The target was a DUF3168 domain-containing protein from Paenibacillus. The site examined here ran from one face of a helix, through a short loop, and along a strand into the next loop. The binder was a nanobody of 113 residues, numbered sequentially rather than by an antibody scheme. All structures and binding effects were model predictions, and experiments might show otherwise.

Target sequence: MAVTANSVRTGMIAMLAAKLPAYDVIGDGPASGNDMQLLVELPAVSQTAMLGNMCSRTFGFAIHYSDGGGGAAELHGVAEQLYEALDQVDVGGVRYRTANMRHEVADGKLAFRFEMVMRLRRSEQELPKMGALEQEAGVK

Starting nanobody: QVQLVESGGGLVQPGRSLRLSCAASGYTIRDSILAWYRQAPGKQRELVASISSNGSTYYADSVKGRFTISRDNGKNTVYLQMNSLKPEDTAVYYCNVIGKGYWGQGTQVTVSS

Predicted starting complex, target first:
Amino acid sequence: MAVTANSVRTGMIAMLAAKLPAYDVIGDGPASGNDMQLLVELPAVSQTAMLGNMCSRTFGFAIHYSDGGGGAAELHGVAEQLYEALDQVDVGGVRYRTANMRHEVADGKLAFRFEMVMRLRRSEQELPKMGALEQEAGVK
Amino acid sequence: QVQLVESGGGLVQPGRSLRLSCAASGYTIRDSILAWYRQAPGKQRELVASISSNGSTYYADSVKGRFTISRDNGKNTVYLQMNSLKPEDTAVYYCNVIGKGYWGQGTQVTVSS
């Protein structure tokens, strides 16, 4: 199964939707004024070559949330749920750890950032096979 | 624009079955992950089941073995077959396209004698 930026992004959205079912977790779609809506973005991906045909890929995620009326306390509370949910990420039945989790609260908005590092073979990156990653929509 | 319309809810006795349907319009579900959530009064919403575009499924432990999610891409519809219903399955059931922010209005399922 090929690991791509799109497949990793989709898997993260599905994992968060399963872990935080009170939230509407989106990667795109209508902006909402109401909500328990977490916008998951993947603004940065970097890759470092390693020995042989291996590489190390870092996926830099950002999650955004807008205040639903509870102010800074609500925003920090959402961040605490994200720190807990992202302590380990399950992709394709394999748990990965996240790194550099941090958040900012400003102007009624939360921005939560973290990174996930994977080691990959270059041929796996170059061979798109099925349209789906091996992860599933829920936590197993 | 995009609409998800649930149907098939109702009042049933324990041990009976219901089949929920969610028909999508304005959006083609073929490449999406579809989910059923439920929310009982005074409780947090929970993920009941989901199905990926390649047919892989997930079930909450509380429904595993009793509920089956399926999809018919040709009819642009996702289903939830609910067998051996229990009073604790009483909730509003919502259809969702994961990651897209599309939700149905919900259909009530009530299991009681």
């Amino acid at each position: 199964m090929a690991v791509t930026a799109n497949s990793v992004r989709t898997g993260m959205i599905a994992m968060l939707a399963a872990k935080l079912p009170a939230y509407d977790v989106i990667g795109d779609g209508p902006a909402s004024g109401n909500d328990m809506q977490l916008l998951v973005e993947l603004p940065a991906v970097s890759q470092t070559a390693m020995l042989g045909n291996m590489c190390s890929r870092t996926f830099g995620f950002a999650i955004h949330y807008s205040d639903g009326g509870g102010g800074a306390a609500e925003l920090h509370g959402v961040a605490e749920q994200l720190y807990e949910a992202l302590d380990q990420v399950d992709v394709g039945g394999v748990r990965y750890r996240t790194a550099n989790m941090r958040h900012e609260v400003a102007d009624g908005k939360l921005a939560f950032r973290f990174e996930m590092v994977m080691r990959l073979r270059r041929s796996e990156q170059e061979l798109p096979k099925m349209g789906a990653l091996e992860q599933e929509a829920g936590v197993k | 624009q995009v609409q998800l319309v649930e149907s098939g809810g109702g009042l049933v006795q324990p041990g009976r079955s219901l089949r929920l349907s969610c028909a999508a319009s304005g959006y083609t579900i073929r490449d999406s992950i579809l989910a059923w959530y439920r929310q009982a009064p005074g409780k947090q919403r929970e993920l009941v089941a989901s199905i990926s575009s390649n047919g892989s499924t997930y079930y909450a432990d509380s429904v595993k073995g009793r509920f089956t999610i399926s999809r018919d891409n040709g009819k642009n519809t996702v289903y939830l077959q609910m067998n051996s219903l229990k009073p604790e399955d009483t909730a509003v059931y919502y259809c969702n396209v994961i990651g897209k922010g599309y939700w149905g209005q919900g259909t009530q399922v009530t299991v009681s004698s």

In the starting complex, the binder's CDR3 lay along the target strand. Its G99 formed backbone hydrogen bonds with target V25 and G27, and its K100 made a salt bridge with target D28. In the binder framework, W103 rested against target D24 and hydrogen-bonded to it, while R45 bonded to the backbone of target P21 and A22. Framework residues Y37, Q44 and L47 met target P21, A22 and A18, respectively. Binder I33 and Y58 lay against A137 and V139, near the target's C terminus.

## Variant 1: S50M/I98L

The substitutions S50M in CDR2 and I98L in CDR3 were made together, and the predicted outcome for binding was an improvement. Binder S50 had only grazed target A137 and G138, whereas M50 settled against A14 of the target helix. Binder I98 had brushed target I13, A14 and A17, and L98 made firmer contact with I13 and A14. Binder I33 and Y58 also gained contacts with target T10 and A18.

Alanines leave a helix face flat and nonpolar, and the longer methionine and differently branched leucine probably covered it better, although their contributions could not be separated. This variant became the current lead.

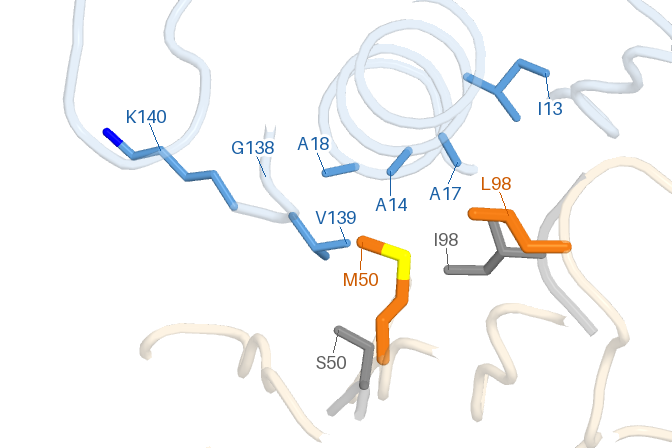
S50M and I98L near target I13, A14, A17 and A18, with old side chains in gray, new ones in orange and target residues in blue. Only one of the repeated predictions is pictured each time, with dashes for its possible hydrogen bonds; the text counts only contacts that most of the models share.

## Variant 2: N96E/G101S

N96E/G101S, both in CDR3, was predicted to destabilize the complex severely. In the current lead, both binder residues lightly touched target D24, and G101 also skimmed I26. The variant could not be placed reliably on the target. Glutamate may have been repelled by D24, or serine may have crowded a space that suited glycine. Neither was kept.

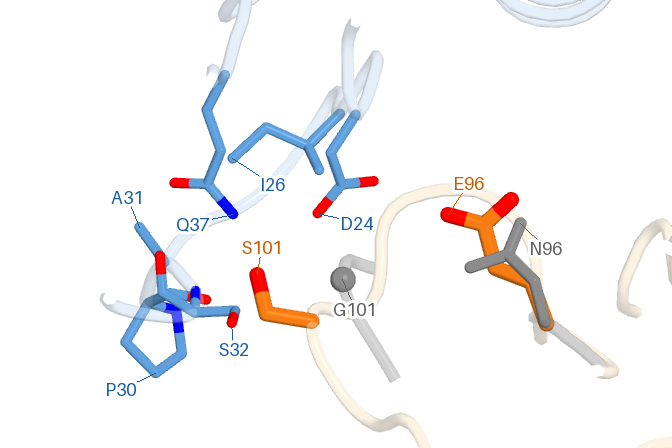
N96E and G101S near target D24 and I26, with the variant laid onto the earlier design's pose.

## Variant 3: T57D/L98R

T57D/L98R was expected to weaken binding greatly. Binder T57, in CDR2, had no stable target contact, but L98 sat against target I13 and A14. No dependable binding mode emerged. A charged arginine on this nonpolar patch was the more evident liability, though the aspartate could have contributed. The current lead stood.

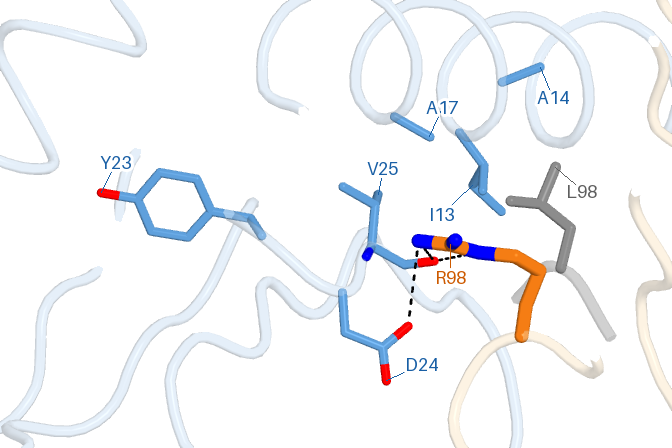
L98R beside target I13, A14 and A17.

## Variant 4: G99Q/G101M

For G99Q/G101M, predicted affinity fell far below that of the current lead. Binder G99 had hydrogen-bonded through its backbone to target V25, G27 and D28, with G101 close to target D24 and I26. With both glycines replaced, the position of the nanobody became uncertain. Glycine permits close approach and unusual backbone angles, and either property might have been needed here. The pair was discarded.

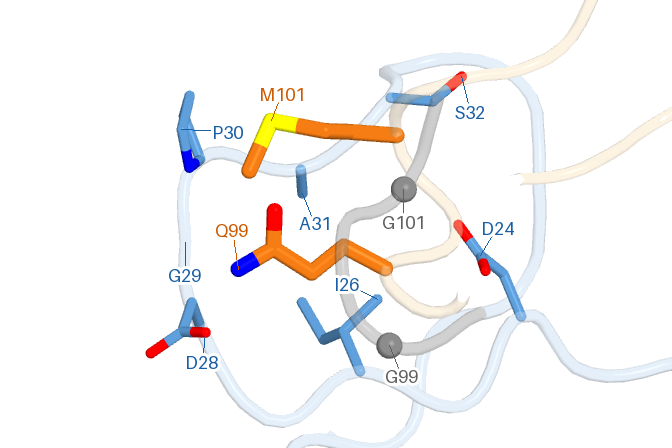
G99Q and G101M near target D24, I26 and D28, superimposed on the earlier design's pose.

## Variant 5: I33P/G101S

The binder bearing I33P/G101S underperformed the current lead by a wide margin in the prediction. Binder I33, in CDR1, had rested on target T10, and the variant had no well-defined pose. Proline removes a backbone hydrogen-bond donor and could have distorted CDR1. However, G101S had now appeared in two poor variants, so crowding near target D24 and I26 was also plausible. Both substitutions were dropped.

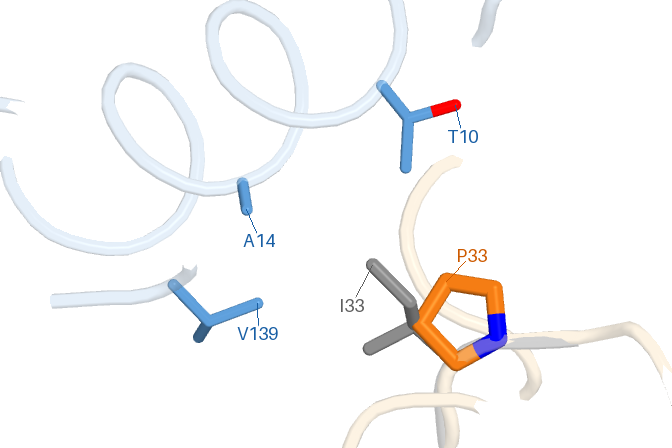
I33P near target T10 and A14, overlaid on the earlier design's pose.

## Variant 6: I33L/S52F

The affinity of I33L/S52F was estimated to be higher than that of the current lead. Binder position 33 exchanged its contact with target T10 for one with A14. In CDR2, S52 had made no lasting contact, whereas F52 lay across target T10 and A14. Binder L98 gave up its contact with A14 and now rested against target A17.

A phenyl ring can bury the methyl groups of threonine and alanine, so the pair probably extended the nonpolar cover over the helix. Neither substitution was tested alone. This variant became the current lead, carrying L33, M50, F52 and L98.

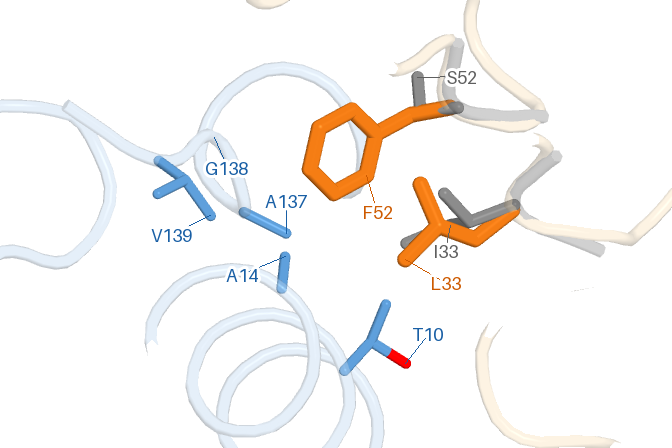
I33L and S52F beside target T10 and A14.

## Variant 7: S56I/G101K

With S56I/G101K, the predicted outcome was a steep decline in binding. Binder S56, in CDR2, had no persistent contact to lose, while G101 bordered target D24 and I26. Lysine might in principle have paired with D24, but no credible complex was obtained. Lack of room at binder position 101 would fit this and the earlier results. The current lead was retained.

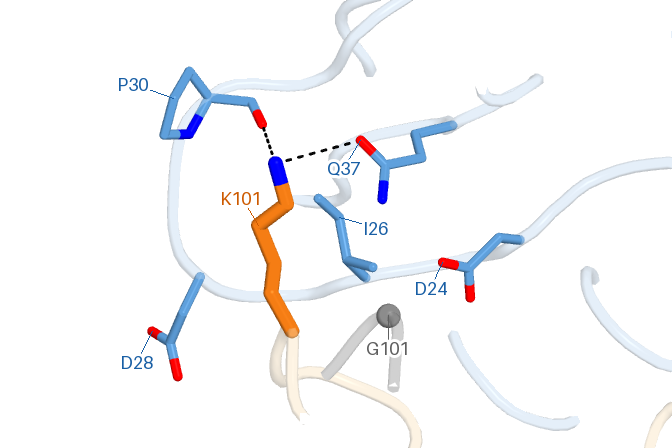
G101K near target D24, I26 and D28.

## Variant 8: L33N/L98Y

L33N/L98Y was computed to destabilize the complex strongly. The binder's two leucines had covered target A14 and A17, and their replacement left the pose unresolved. Asparagine brought a polar amide to a surface with little to hydrogen-bond to, and tyrosine may have been too bulky beside the helix. Either could have explained the result, and both leucines stayed.

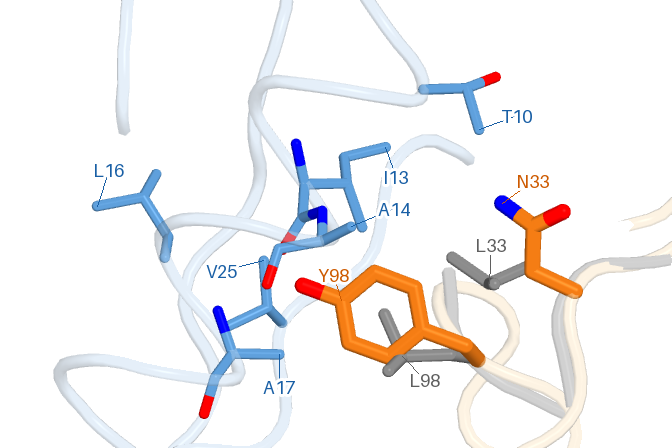
L33N and L98Y near target T10, I13, A14 and A17, placed on the earlier design's pose.

## Variant 9: F52W/G101R

The prediction for F52W/G101R was much weaker binding. Binder F52 had fitted against target T10 and A14, but the variant found no consistent orientation. The larger indole might have overfilled that position. Because arginine also displaced the glycine next to target D24 and I26, the result said little about tryptophan itself. Neither substitution was adopted.

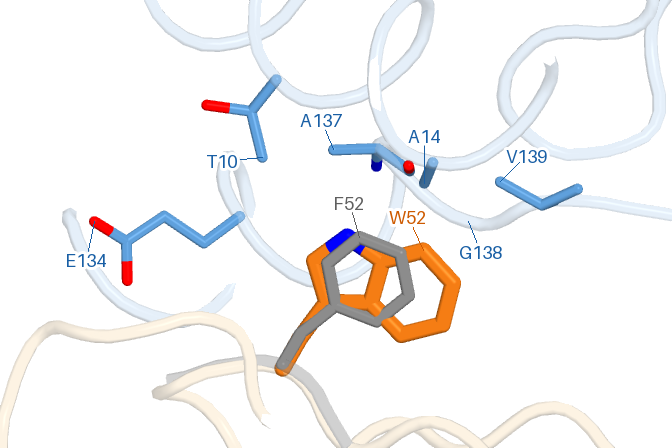
F52W near target T10 and A14, shown on the earlier design's pose.

## Variant 10: S53T/Y58F

For S53T/Y58F, both in CDR2, computed affinity fell relative to the current lead. Binder position 53 made no regular target contact as either serine or threonine. Binder F58 lay against target A18 just as tyrosine had, and binder Y102 gained a contact with target P30. The contacts did not explain the decline, and the variant was set aside.

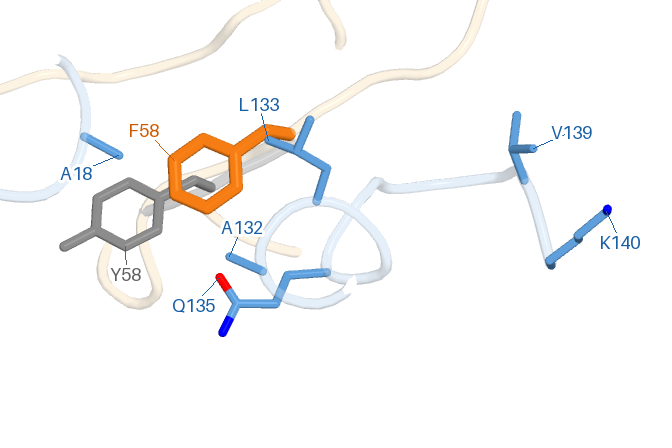
Y58F near target A18, V139 and K140.

## Variant 11: Y58F/G101D

The binder bearing Y58F/G101D was predicted to perform far worse than the current lead. No trustworthy pose remained in which to assess the contact of binder position 58 with target A18. Since Y58F had been compatible with a defined complex in variant 10, G101D was the likelier cause. It added both bulk and negative charge beside target D24. The current lead was unchanged.

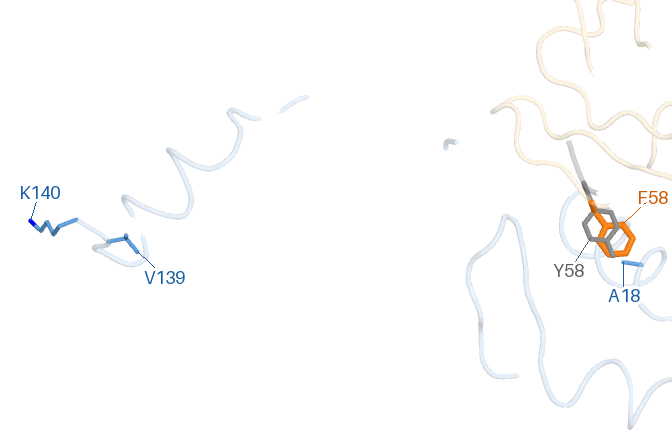
Y58F with target A18, V139 and K140.

## Variant 12: Y58H/K100R

The affinity of Y58H/K100R was estimated to be close to that of the current lead. Binder H58 only grazed target A18, where tyrosine had sat firmly. Binder R100 stayed against target D28 but lacked the salt bridge that lysine had formed. That salt bridge therefore seemed dispensable with arginine present, although opposing effects of the two substitutions could not be excluded. With no predicted gain, Y58 and K100 were kept.

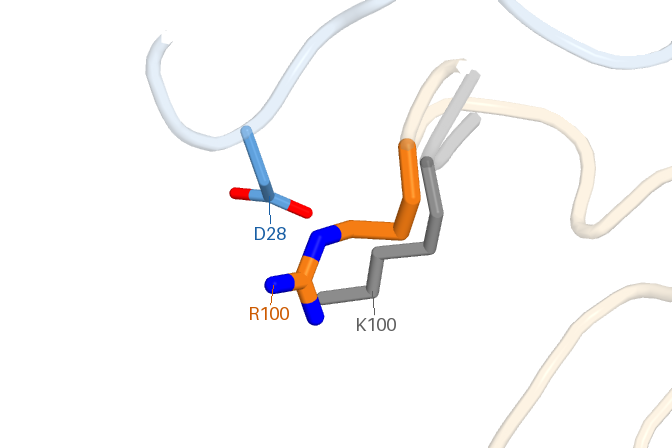
K100R beside target D28.

## Variant 13: S53T/G101H

When S53T and G101H were introduced, predicted binding deteriorated sharply. Binder S53 had stayed clear of the target, while G101 had skirted target D24 and I26. The variant could not be positioned with confidence. S53T had not prevented a defined pose in variant 10, so the imidazole at binder position 101 was the stronger suspect. Neither was carried forward.

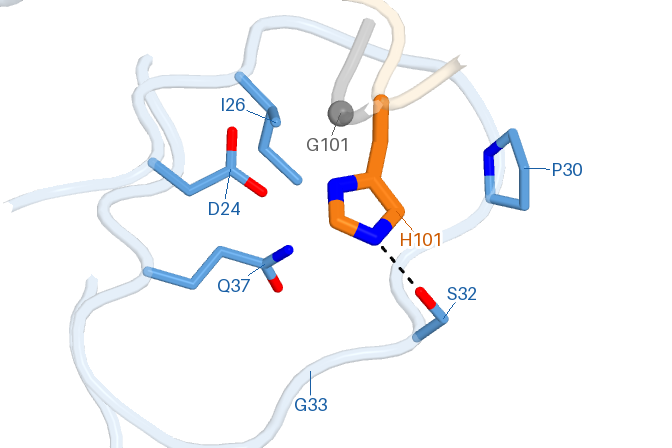
G101H near target D24, I26 and P30.

## Variant 14: G99P/G101T

G99P/G101T was expected to leave the complex far less stable. Binder G99 had paired with the backbone of target V25 and G27, and the variant yielded no convincing arrangement. Proline lacks an amide hydrogen and restricts the backbone, which would hinder such pairing. Threonine also put a branched side chain at binder position 101, so the cause remained ambiguous. Both glycines were preserved.

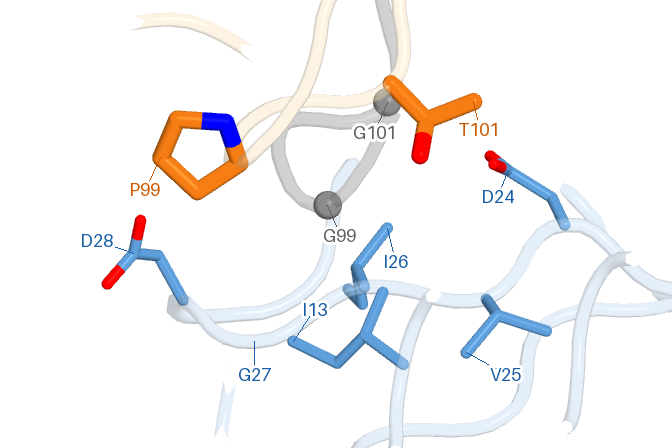
G99P and G101T along target D24 to D28, laid onto the earlier design's pose.

## Variant 15: Y58D/G99R

Y58D/G99R was predicted to weaken binding drastically, and again the pose was indeterminate. Aspartate replaced the binder ring that had covered target A18, while arginine replaced the glycine bonded to target V25 and G27. The first may have put charge on a nonpolar surface, and the second may have held the backbones apart. The current lead remained in place.

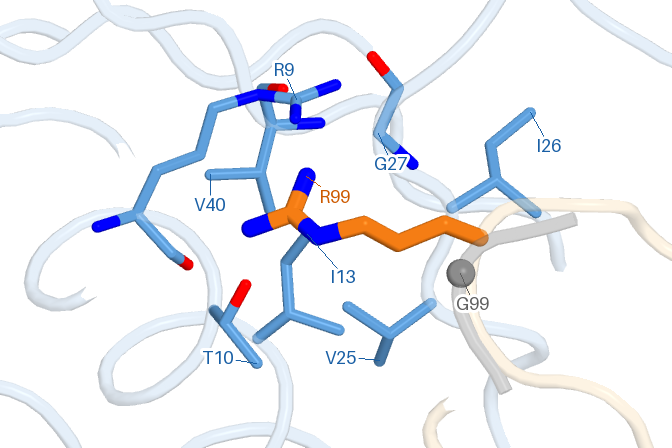
G99R near target I13, V25 and G27, superimposed on the earlier design's pose.

## Variant 16: M50S/N54D

For M50S/N54D, modelled affinity dropped below that of the current lead. Returning binder position 50 to serine removed its contact with target A14. Nearby in CDR2, binder N54 had no stable partner, and D54 only brushed target M1. The decline was consistent with methionine helping to cover the helix, as suggested by variant 1, though the new charge might also have mattered. M50 and N54 were retained.

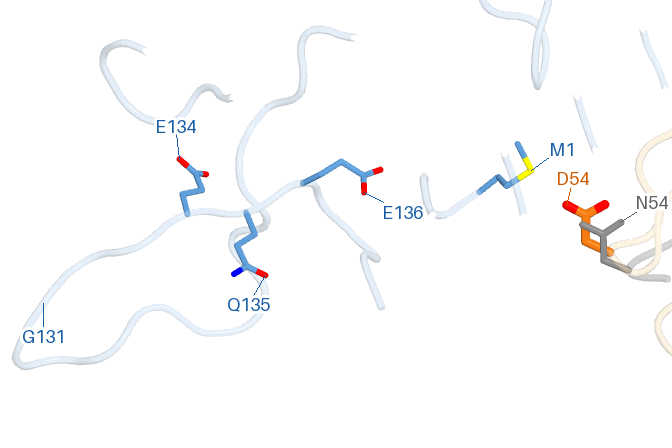
N54D near target M1, E134 and E136.

## Variant 17: Y58F/G99Y

In the prediction, the binder bearing Y58F/G99Y fell far short of the current lead. Neither the binder's contact with target A18 nor its backbone bonds to target V25 and G27 could be placed reliably. Variant 10 had kept its pose with Y58F, which pointed to G99Y. As with the other replacements of this glycine, the side chain probably disturbed the close pairing of backbones. The variant was not taken further.

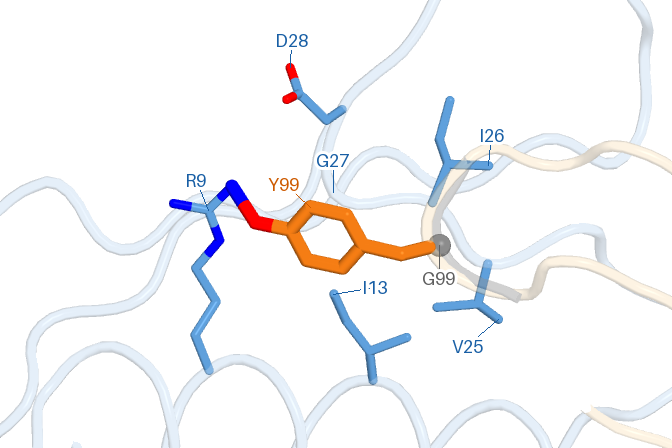
G99Y near target V25, I26 and G27.

## Variant 18: F52G/K100Y

The affinity of F52G/K100Y was estimated to be much lower than that of the current lead. Binder G52 lost the contacts that phenylalanine had made with target T10 and A14. Binder Y100 lay against target D28 and G29 without a salt bridge, and binder G99 gained a backbone hydrogen bond to target G29.

These new contacts apparently did not compensate. Since variant 12 had lost the salt bridge at little apparent cost, removal of the phenyl ring was a plausible cause, but loss of the positive charge could also have contributed. The current lead was kept.

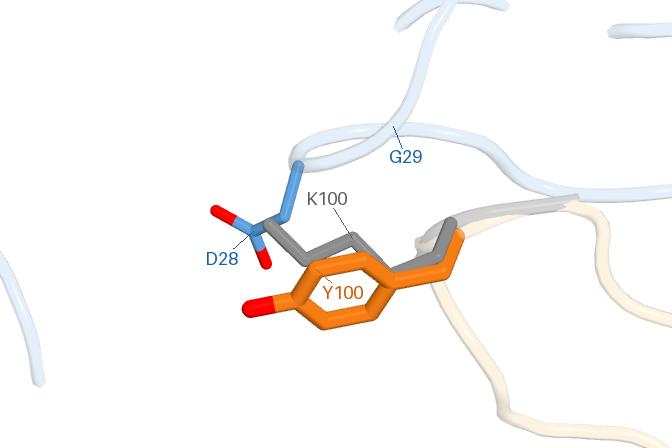
K100Y beside target D28 and G29.

## The final design

The best design overall was variant 6, which differed from the start by I33L/S50M/S52F/I98L. It was predicted to bind far better than the starting nanobody, and its interface was modelled with moderate confidence.

Final nanobody: QVQLVESGGGLVQPGRSLRLSCAASGYTIRDSLLAWYRQAPGKQRELVAMIFSNGSTYYADSVKGRFTISRDNGKNTVYLQMNSLKPEDTAVYYCNVLGKGYWGQGTQVTVSS

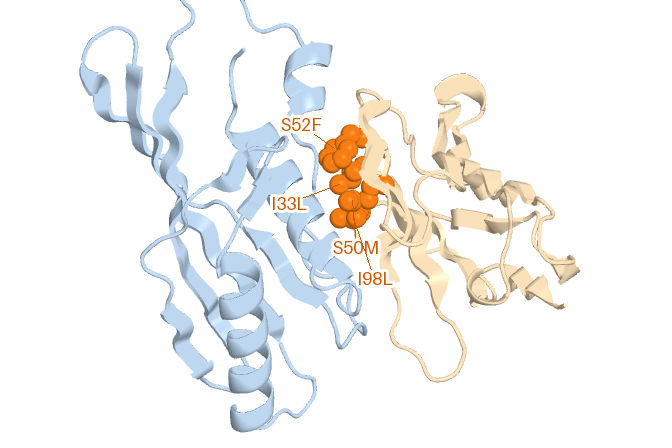
The whole final complex, with the target in pale blue, the binder in pale orange and side chains that differ from the start as orange spheres.

On the target helix, the predictions favored nonpolar cover: binder L33, M50 and F52 around target A14, with F52 also reaching T10, L98 against A17, and L47 and Y58 against A18. Variants that put charged, small or polar residues at binder positions 33, 50, 52 or 98 fared worse than the lead of the time.

Along the target strand, the predictions favored glycine at binder positions 99 and 101, with G99 bonding to the backbone of target V25 and G27. Every variant replacing either glycine lost a defined pose, although each carried a second substitution. Lysine or arginine at binder position 100 appeared acceptable opposite target D28. The binder's framework contacts, Y37 and R45 at target P21 and A22 and W103 at target D24, persisted but were never varied. Overall, the predictions favored hydrophobic side chains against the helix, and disfavored charge on that face or any side chain in place of those two CDR3 glycines.